# Designing a nanobody against an REase AHJR-like protein

The target is an REase AHJR-like domain-containing protein from Acetobacteraceae.

Target sequence: MSASSSRIEEAALQAVVPSLEAEGFQVFVQPTRRMLPSFMERYQPDAIAVRPDKKVALEVLANSAQTGGYRERVTRLQAMFADHPDWEFRVIYAPESDAAEDIPVSPREAIEELLARVEAAYDAMGPAAALLAAWAAFEAAARALAPNVYGRPQPTSRLIEGLAGEGYITPDEADIIRQVSRFRVQIAHGRLDLVPAREHVDGLIRITREMLSQLA

Starting nanobody, numbered sequentially rather than by an antibody scheme: EVQLQASGGGFVQPGGSLRLSCAASGYAFSRPLMGWFRQAPGKEREFVSAIYTRDGSKTYYADSVKGRFTISRDNSKNTVYLQMNSLRAEDTATYYCAPAGWGSDGFTVASEDYWGQGTQVTVSS

Structure prediction before any mutation:
């Protein structure tokens, strides 16, 4: 299980999955782009729930994320669904963890060394393992950039949005990281048939190094 | 922390041109997006333009300046430029350069730590 923010996100999703299944839905966590309609081209929900006559897009937010900027995001997402009555947009508010542990900040050199090892061992470890290791380096780099913000567990989507909002990654880089995150989650849960493209691993490594170059 | 300093402002007639410069420390220029922002008296700060500092020359513009303003960079000098043509009275503002972020409302100033004094652009007949 990933130690970043996925514990809180998974707990919130797990709390609603049984009720959705009782309503006849099949739930897909971190759905692939192919599972999503074209009107969600620029939106990746945390999960979808599907049955023949109805589909639900699920967005997980911390209760503390009911501030103005997140509220405006929710309003925009709701508007996206206005012309698509077969879809429902639903927000799940996760409890903020009062016992959340700060994760220690790794030194830049340790993160750079991990990235170099992934590159050097790529052929031996294969793309799935390389992706997971590169993702660990990415999260460590984010934590190093802003330990007060990223030292506690957060949902992956909020991590990416926060990095973009603080200007540590570009809009295009955020899109790459979202694509990588979908592979990472599924591989980490045992989808060993998934073979990420080399370009996804290389892209994550490049973005992580660019993030490290921004450290003081 | 070093603040970014914009320069090149001045007085100009409508339809005129100015070129702004923003010299950055190596630390500040390491950010992937640099932007120009402006603030007129009594108005909120607004986004003008942004540029990728590394890969390609991808640029972004506020609708109000598209076709008139051109952002560019010279990485050998750690400098970002804003070429302003066909200036209008409504372009009158103090112009600032800063690392840019991307949020739900578009481009924003990523860090106030770099926000310097700016350079005044006054467009008046």
């Amino acid at each position: 299980m990933s130690a970043s923010s996925s514990r809180i996100e998974e707990a919130a999703l797990q709390a609603v999955v049984p009720s959705l299944e009782a309503e006849g839905f099949q739930v897909f966590v971190q759905p692939t782009r192919r599972m999503l309609p074209s009107f969600m081209e620029r939106y990746q929900p945390d999960a979808i729930a599907v049955r023949p006559d109805k589909k639900v897009a699920l967005e997980v937010l911390a209760n503390s994320a009911q501030t103005g900027g997140y509220r405006e995001r929710v309003t925009r997402l709701q508007a996206m669904f206005a012309d698509h009555p077969d879809w429902e947009f639903r927000v799940i508010y996760a409890p903020e963890s009062d016992a959340a542990e700060d994760i220690p900040v790794s030194p830049r050199e340790a993160i750079e060394e991990l990235l170099a090892r992934v590159e050097a061992a790529y052929d031996a470890m294969g793309p799935a393992a390389a992706l997971l290791a590169a993702w660990a380096a990415f999260e460590a780099a984010a934590r190093a950039l802003a330990p007060n913000v990223y030292g506690r567990p957060q949902p992956t989507s909020r991590l990416i949005e926060g990095l973009a909002g603080e200007g540590y990654i570009t809009p295009d880089e955020a899109d790459i990281i979202r694509q990588v995150s979908r592979f990472r989650v599924q591989i980490a849960h045992g989808r060993l048939d998934l073979v990420p493209a080399r370009e996804h691993v290389d892209g994550l490594i490049r973005i992580t190094r660019e993030m490290l170059s921004q450290l003081a | 922390e070093v603040q970014l300093q914009a320069s090149g402002g001045g007085f100009v007639q409508p339809g005129g041109s100015l070129r702004l410069s923003c010299a950055a420390s190596g630390y500040a220029f390491s950010r992937p997006l640099m932007g120009w922002f402006r603030q007129a008296p009594g108005k909120e700060r607004e986004f003008v333009s942004a540029i990728y500092t590394r890969d390609g020359s991808k640029t972004y513009y506020a609708d109000s300046v598209k076709g008139r303003f051109t952002i560019s960079r010279d990485n050998s000098k750690n400098t970002v430029y804003l070429q302003m043509n066909s200036l209008r009275a409504e372009d009158t503002a103090t112009y600032y350069c800063a690392p840019a972020g991307w949020g739900s409302d578009g481009f924003t100033v990523a860090s106030e730590d770099y926000w310097g004094q700016g350079t005044q652009v006054t467009v008046s007949s």

All structures and effects on binding here are computed predictions, untested by experiment.

## The binder's CDR3 and CDR1 loops

Problem: What happens to predicted binding if we go with D105I in CDR3?

Solution: It is roughly unchanged, and the starting design remains the running best. Neither Asp105 nor the hydrophobic isoleucine holds steady contact with the target. Elsewhere, binder Arg54 trades a hydrogen bond to target Ser213 for a salt bridge with Glu210, and binder Leu33 stops packing against target Thr170.

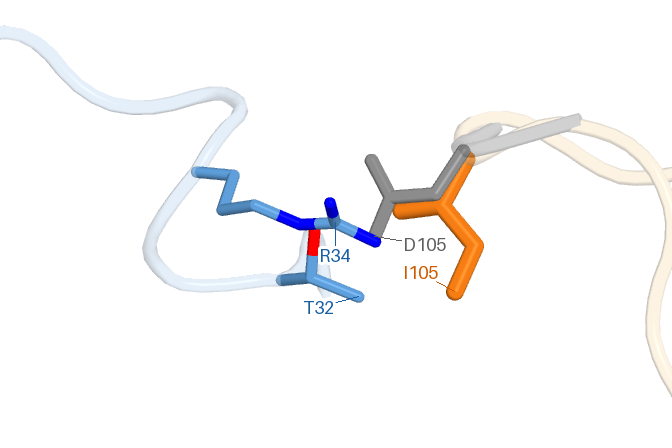
D105I near target Thr32 and Arg34, with the old binder overlaid on the new pose (old side chain gray, new orange, target residues blue). The close-ups each come from a single predicted structure, whose polar contacts are dashed; a bond that most other predictions lack is treated as absent in the text.

Problem: Suppose someone swaps in R31Y in CDR1. Is that a predicted upgrade for binding?

Solution: No, a large downgrade. Binder Arg31 hydrogen-bonds to the backbone of target Glu166 and rests against Tyr168. With tyrosine, the binder cannot be placed reliably; a rigid ring probably cannot reproduce arginine's reach and hydrogen bonding.

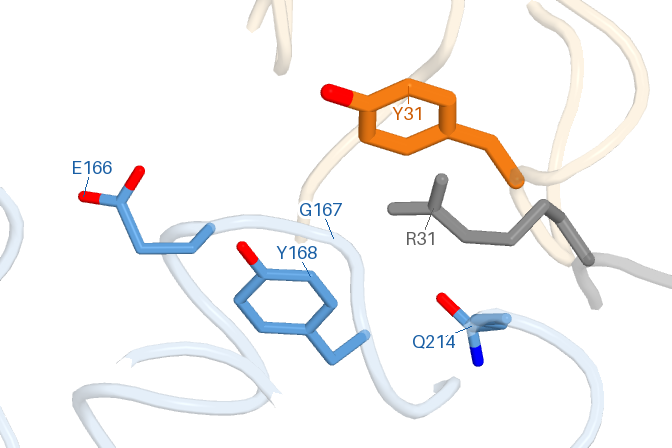
R31Y beside target Glu166, Gly167, Tyr168 and Gln214.

Problem: Is S30T/F107W, spanning CDR1 and CDR3, enhancing, neutral or detrimental for modeled affinity?

Solution: Neutral, so neither replacement is kept. Binder Ser30 grazes target Ser213 and Gln214, while threonine grazes only Gln214. Binder Trp107 lies against target Pro171 as phenylalanine does, suggesting that either aromatic face suits the proline ring.

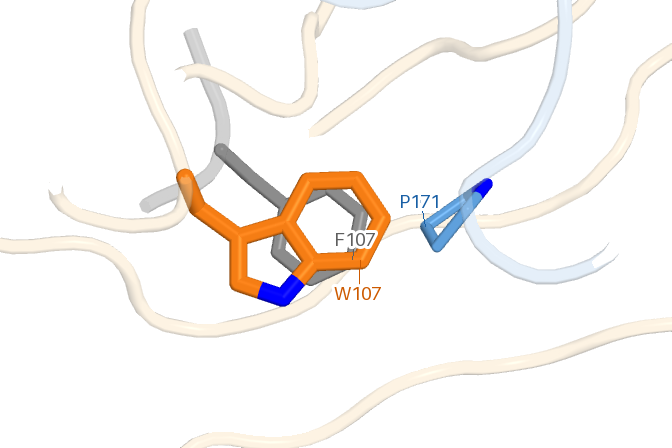
F107W beside target Pro171.

Problem: What happens to predicted binding with P32Q/G101E, in the same two loops?

Solution: It gets much weaker, and no dependable pose emerges. Binder Pro32 sits against the target loop at Tyr168, Ile169 and Thr170, while binder Gly101 skims target Ala164, Gly165 and Gly167. Longer polar side chains may crowd either spot, but their effects cannot be separated.

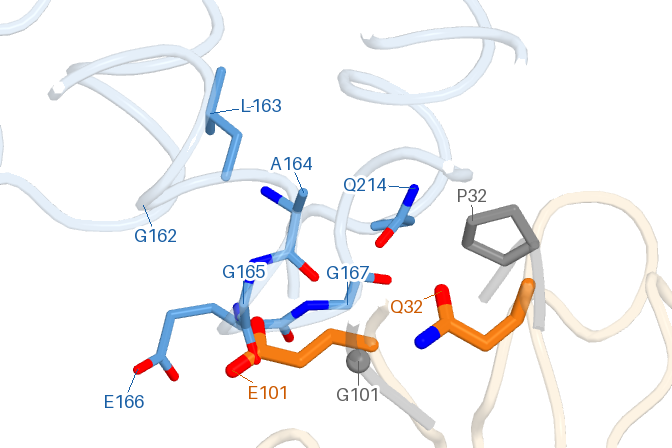
P32Q/G101E overlaid on the earlier pose, with target Gly162 through Gly167 and Gln214.

## CDR2 and the target helix around Glu210

Problem: Suppose we swap in Y52F/R54A in CDR2. Should we expect an upgrade for binding?

Solution: No, a large downgrade, with the binder's placement uncertain. Binder Tyr52 hydrogen-bonds to target Thr170 and Asp172, and binder Arg54 leans on target Glu210 and hydrogen-bonds to Ser213. Phenylalanine lacks the hydroxyl and alanine lacks the reach, so either loss could matter.

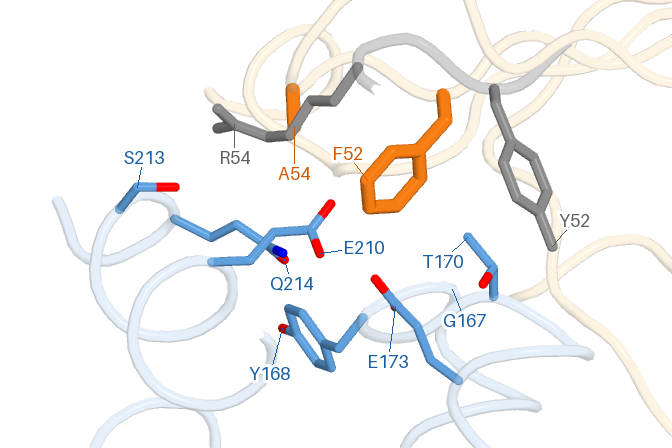
Y52F/R54A with target Thr170, Glu173, Glu210 and Ser213.

Problem: How would you classify the effect of R54I/A100D, in CDR2 and CDR3, on predicted affinity?

Solution: Strongly detrimental, leaving no trustworthy pose. Isoleucine cannot supply binder Arg54's hydrogen bond to target Ser213. Binder Ala100 lightly touches target Gly167, where aspartate might bury an unpaired charge. Either replacement could be responsible.

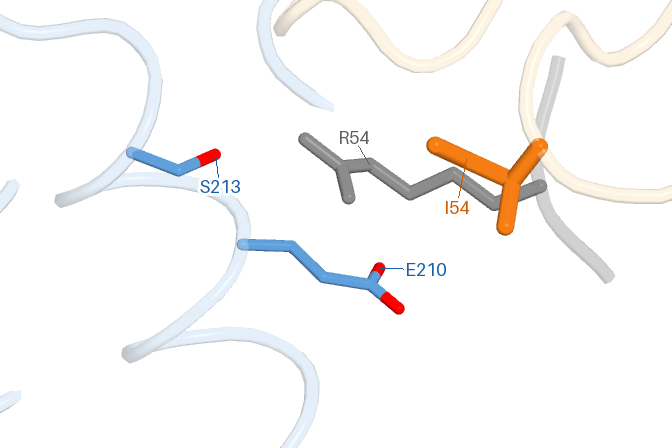
R54I overlaid on the earlier pose, with target Glu210 and Ser213.

Problem: What happens to modeled binding if we go with T53N/R54Y in CDR2?

Solution: It improves, and this design becomes the running best. Binder position 53 has no steady contact before or after. Tyr54 packs against target Glu210 without arginine's hydrogen bond to Ser213, and binder Tyr27 gains packing against target Gln214. A broad ring may suit this helix surface, though the gain belongs to the pair.

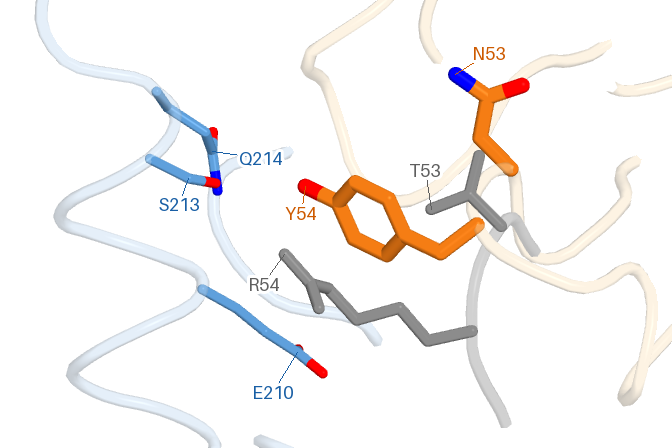
T53N/R54Y with target Glu210, Ser213 and Gln214.

## CDR1 and its neighbors near the target's C-terminus

Problem: Suppose someone swaps in P32G/T108R, in CDR1 and CDR3. Is that a predicted upgrade?

Solution: Yes, an upgrade, and both replacements carry forward. The pose shifts, and binder Pro32's packing along target Gly167 through Thr170 gives way to a hydrogen bond from the Gly32 backbone to target Gln214. Binder Thr108 only brushes target Gly165, whereas Arg108 lies against Glu72, albeit near the target's similarly charged Arg76.

Elsewhere, binder Arg31 gains a salt bridge with target Glu166, Leu33 settles against target Gly167, and Trp102 hydrogen-bonds to the backbone of target Ile169. Binder Tyr27 loses its hold on target Gln214. Glycine's small size and flexibility may permit this reseating, but neither replacement is tested alone.

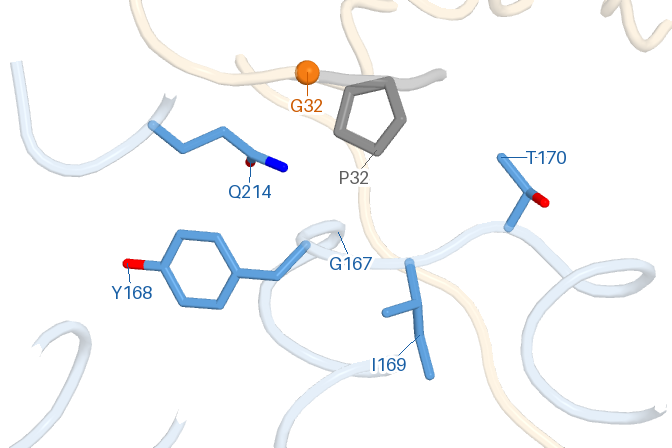
P32G with target Gly167 through Thr170 and Gln214.

Problem: Is G32K in CDR1 enhancing, neutral or detrimental for predicted affinity?

Solution: Strongly detrimental. In place of glycine's bond to target Gln214, binder Lys32 makes a backbone hydrogen bond with target Gly167, packs along Tyr168 through Thr170, and forms salt bridges with Glu173 and Glu210. However, the pose shifts, costing binder Leu33 its packing against target Gly167, and binder Tyr52 and Trp102 their hydrogen bonds to target Glu210 and Ile169, respectively. Lysine seems to win contacts at its neighbors' expense.

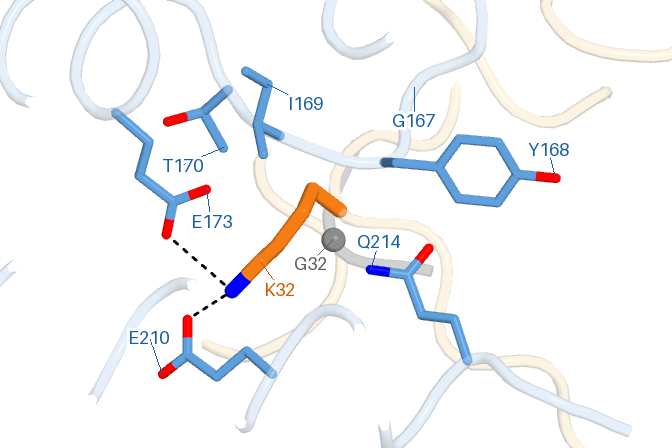
G32K with target Gly167 through Thr170, Glu173, Glu210 and Gln214, the old binder overlaid on the new pose.

Problem: What happens to predicted binding if we go with S30K in CDR1?

Solution: It improves, and Lys30 joins the running best. Serine grazes target Ser213, Gln214 and Ala216, while lysine grazes Ser213, Gln214 and Leu215. These faint contacts do not explain the gain.

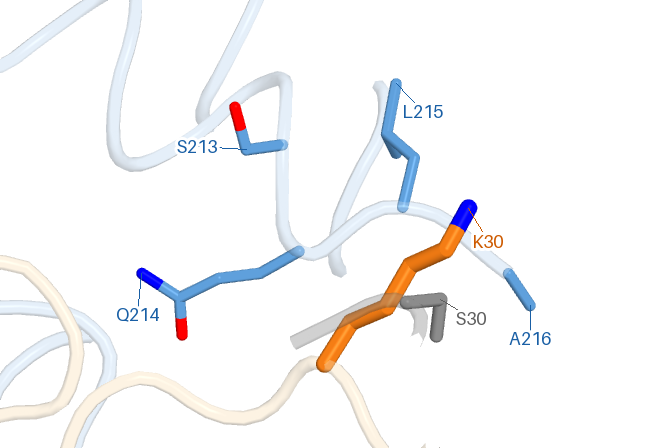
S30K beside target Ser213 through Ala216.

Problem: Suppose we swap in K30R/Y54K, in CDR1 and CDR2. Is that an upgrade for modeled binding?

Solution: No, a downgrade. Binder Arg30, like lysine, only skims the target's C-terminus. In the running best, binder Tyr54 covers target Glu210, Ser213 and Gln214, but Lys54 hardly reaches Glu210. Binder Leu33 also loses its backbone hydrogen bond with target Gly167, and Tyr52 its contacts with target Glu173. Losing the ring is a plausible cause, although Arg30 may contribute.

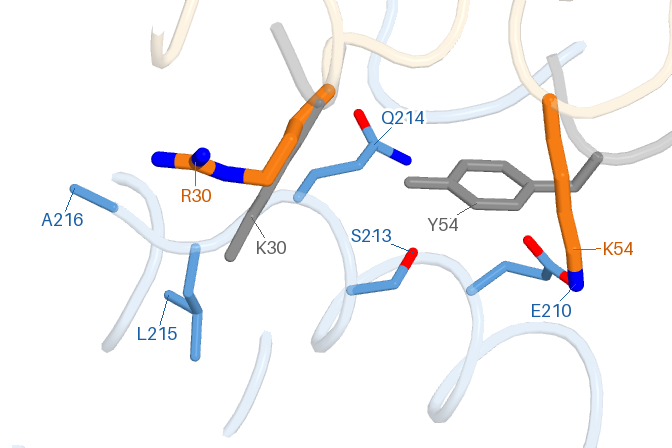
K30R/Y54K with target Glu210 and Ser213 through Ala216.

## The target stretch from Ala164 to Glu173

Problem: How would you classify the effect of Y52N/A110Y, in CDR2 and CDR3, on computed affinity?

Solution: Strongly detrimental, with no reliable placement. Binder Tyr52 packs against target Thr170, Glu173 and Glu210 and hydrogen-bonds to both glutamates, while binder Ala110 rests on target Glu166. Asparagine may be too short for the first site, tyrosine too bulky for the second, or both.

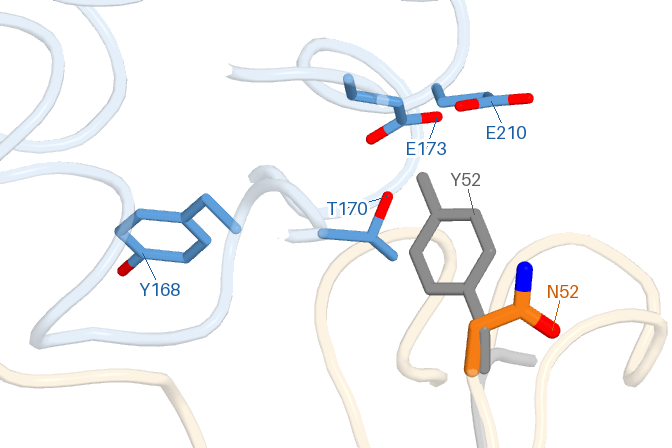
Y52N overlaid on the earlier pose, with target Tyr168, Thr170, Glu173 and Glu210.

Problem: What happens to predicted binding with G101S/F107K in CDR3?

Solution: It gets much weaker, and the pose becomes uncertain. Binder Gly101 skims target Ala164 through Gly167, where even serine may lack room. Lysine also removes the ring that binder Phe107 lays on target Pro171, so the cause is ambiguous.

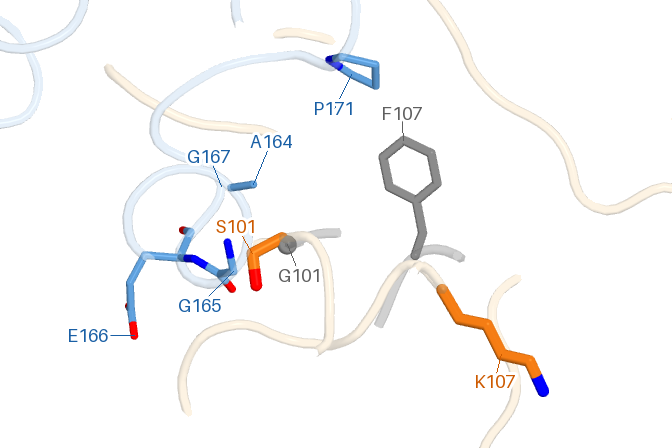
G101S/F107K overlaid on the earlier pose, with target Ala164 through Gly167 and Pro171.

Problem: Suppose someone swaps in L33W in CDR1. Should we expect an upgrade for binding?

Solution: No, a large downgrade. Binder Leu33 shares a backbone hydrogen bond with target Gly167 and nestles against Gly167 and Thr170. Tryptophan yields no dependable pose, probably because it is too large for this space.

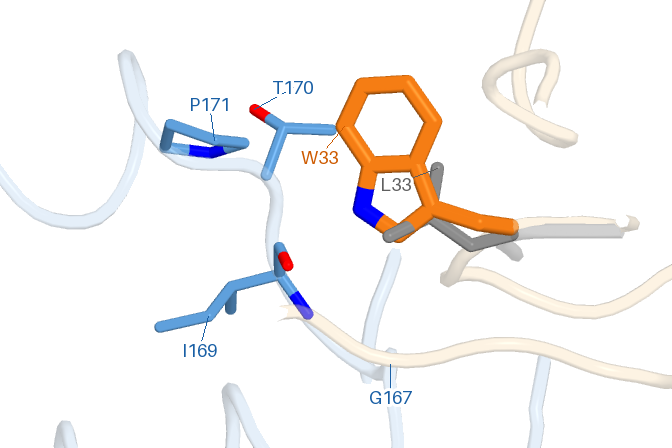
L33W overlaid on the earlier pose, with target Gly167, Ile169, Thr170 and Pro171.

Problem: Is L33M/G101D, in CDR1 and CDR3, enhancing, neutral or detrimental for modeled affinity?

Solution: Strongly detrimental, with no settled pose. Methionine may fit target Gly167 and Thr170 less neatly than branched leucine, and aspartate adds bulk and charge where binder Gly101 skims the target. Every design replacing Gly101 fares badly, though each also carries another replacement.

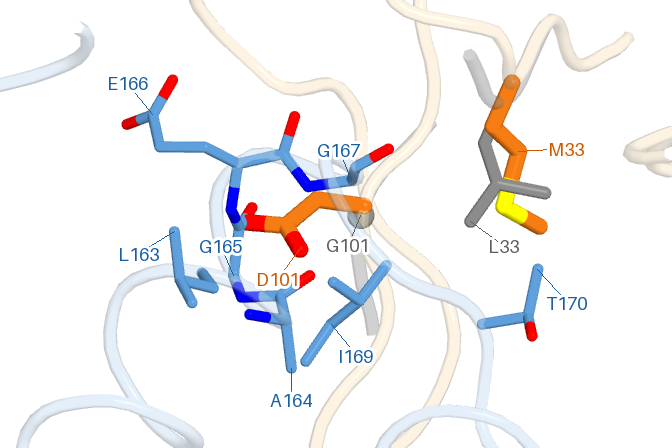
L33M/G101D overlaid on the earlier pose, with target Leu163 through Gly167, Ile169 and Thr170.

Problem: What happens to predicted binding if we go with A110V in CDR3?

Solution: It gets weaker. Alanine and valine both rest against target Glu166, so the contacts do not explain the drop. The site may simply prefer a smaller side chain.

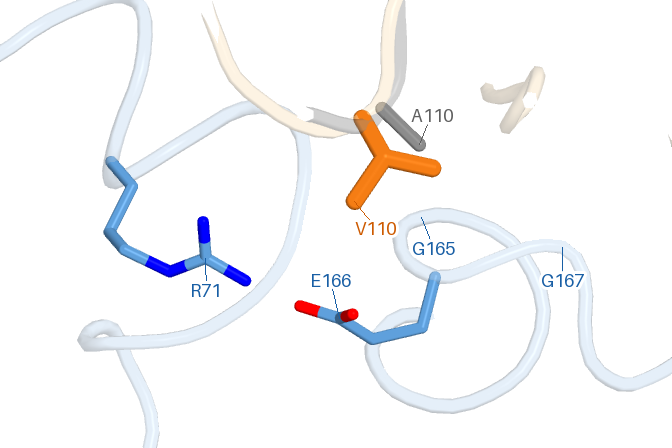
A110V with target Arg71 and Gly165 through Gly167, the old binder overlaid on the new pose.

Problem: Suppose we swap in R31K/F107M, in CDR1 and CDR3. Is that a predicted upgrade?

Solution: No, a large downgrade, and the binder cannot be placed with confidence. Binder Arg31 holds target Glu166 by both side chain and backbone while leaning on Tyr168. Lysine keeps the charge but lacks arginine's forked, hydrogen-bonding tip, and Met107 stays hydrophobic but offers target Pro171 no ring. Either difference could matter.

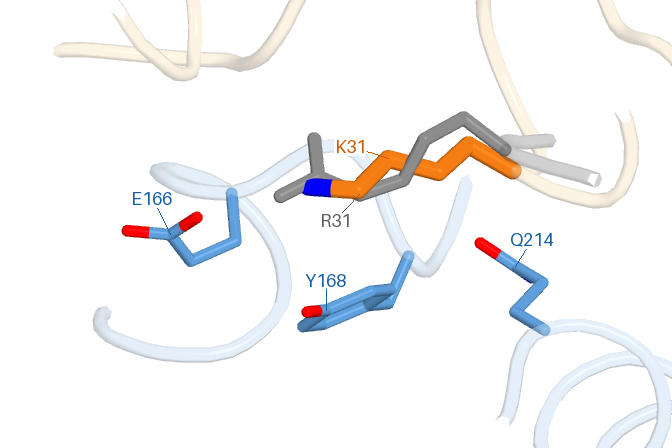
R31K overlaid on the earlier pose, with target Glu166, Tyr168 and Gln214.

## The whole interface

The best design overall carries S30K/P32G/T53N/R54Y/T108R. It is predicted to bind far better than the start, with a confidently modeled interface.

Final sequence: EVQLQASGGGFVQPGGSLRLSCAASGYAFKRGLMGWFRQAPGKEREFVSAIYNYDGSKTYYADSVKGRFTISRDNSKNTVYLQMNSLRAEDTATYYCAPAGWGSDGFRVASEDYWGQGTQVTVSS

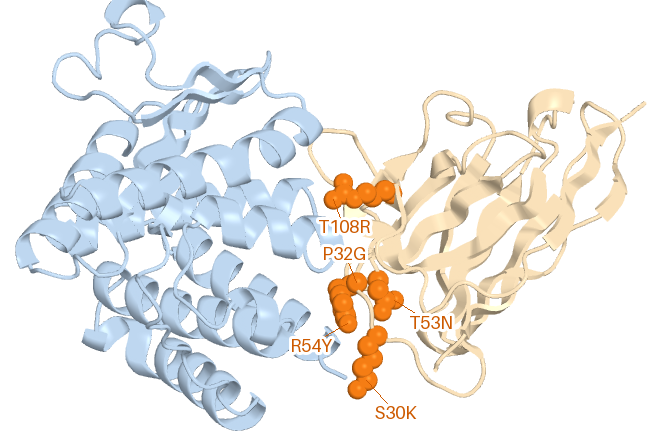
The final complex, with the target pale blue, the binder pale orange and side chains that differ from the start as orange spheres.

The predictions favor a binder that closely follows the target's backbone from Ala164 through Thr170. In CDR1, that means arginine at 31 for target Glu166 and Tyr168, glycine at 32 for a backbone bond to target Gln214, and a medium-sized leucine at 33 against target Gly167. In CDR3, Trp102, never varied, pairs its backbone with target Ala164 and Gly165, while an aromatic ring at 107 covers target Pro171.

In CDR2, they favor tyrosine at 52 to hydrogen-bond with target Glu173 and Glu210, and tyrosine at 54 to cover the helix from Glu210 to Gln214. Binder Lys58, also never varied, forms salt bridges with target Asp172 and Glu173. Lysine at binder position 30 helps for reasons that remain unclear.

The predictions disfavor long side chains at binder position 32, tyrosine at 31, tryptophan at 33 and added bulk at 110. On the weaker evidence of paired replacements, they also discourage enlarging Gly101 or removing the rings at 52, 54 and 107.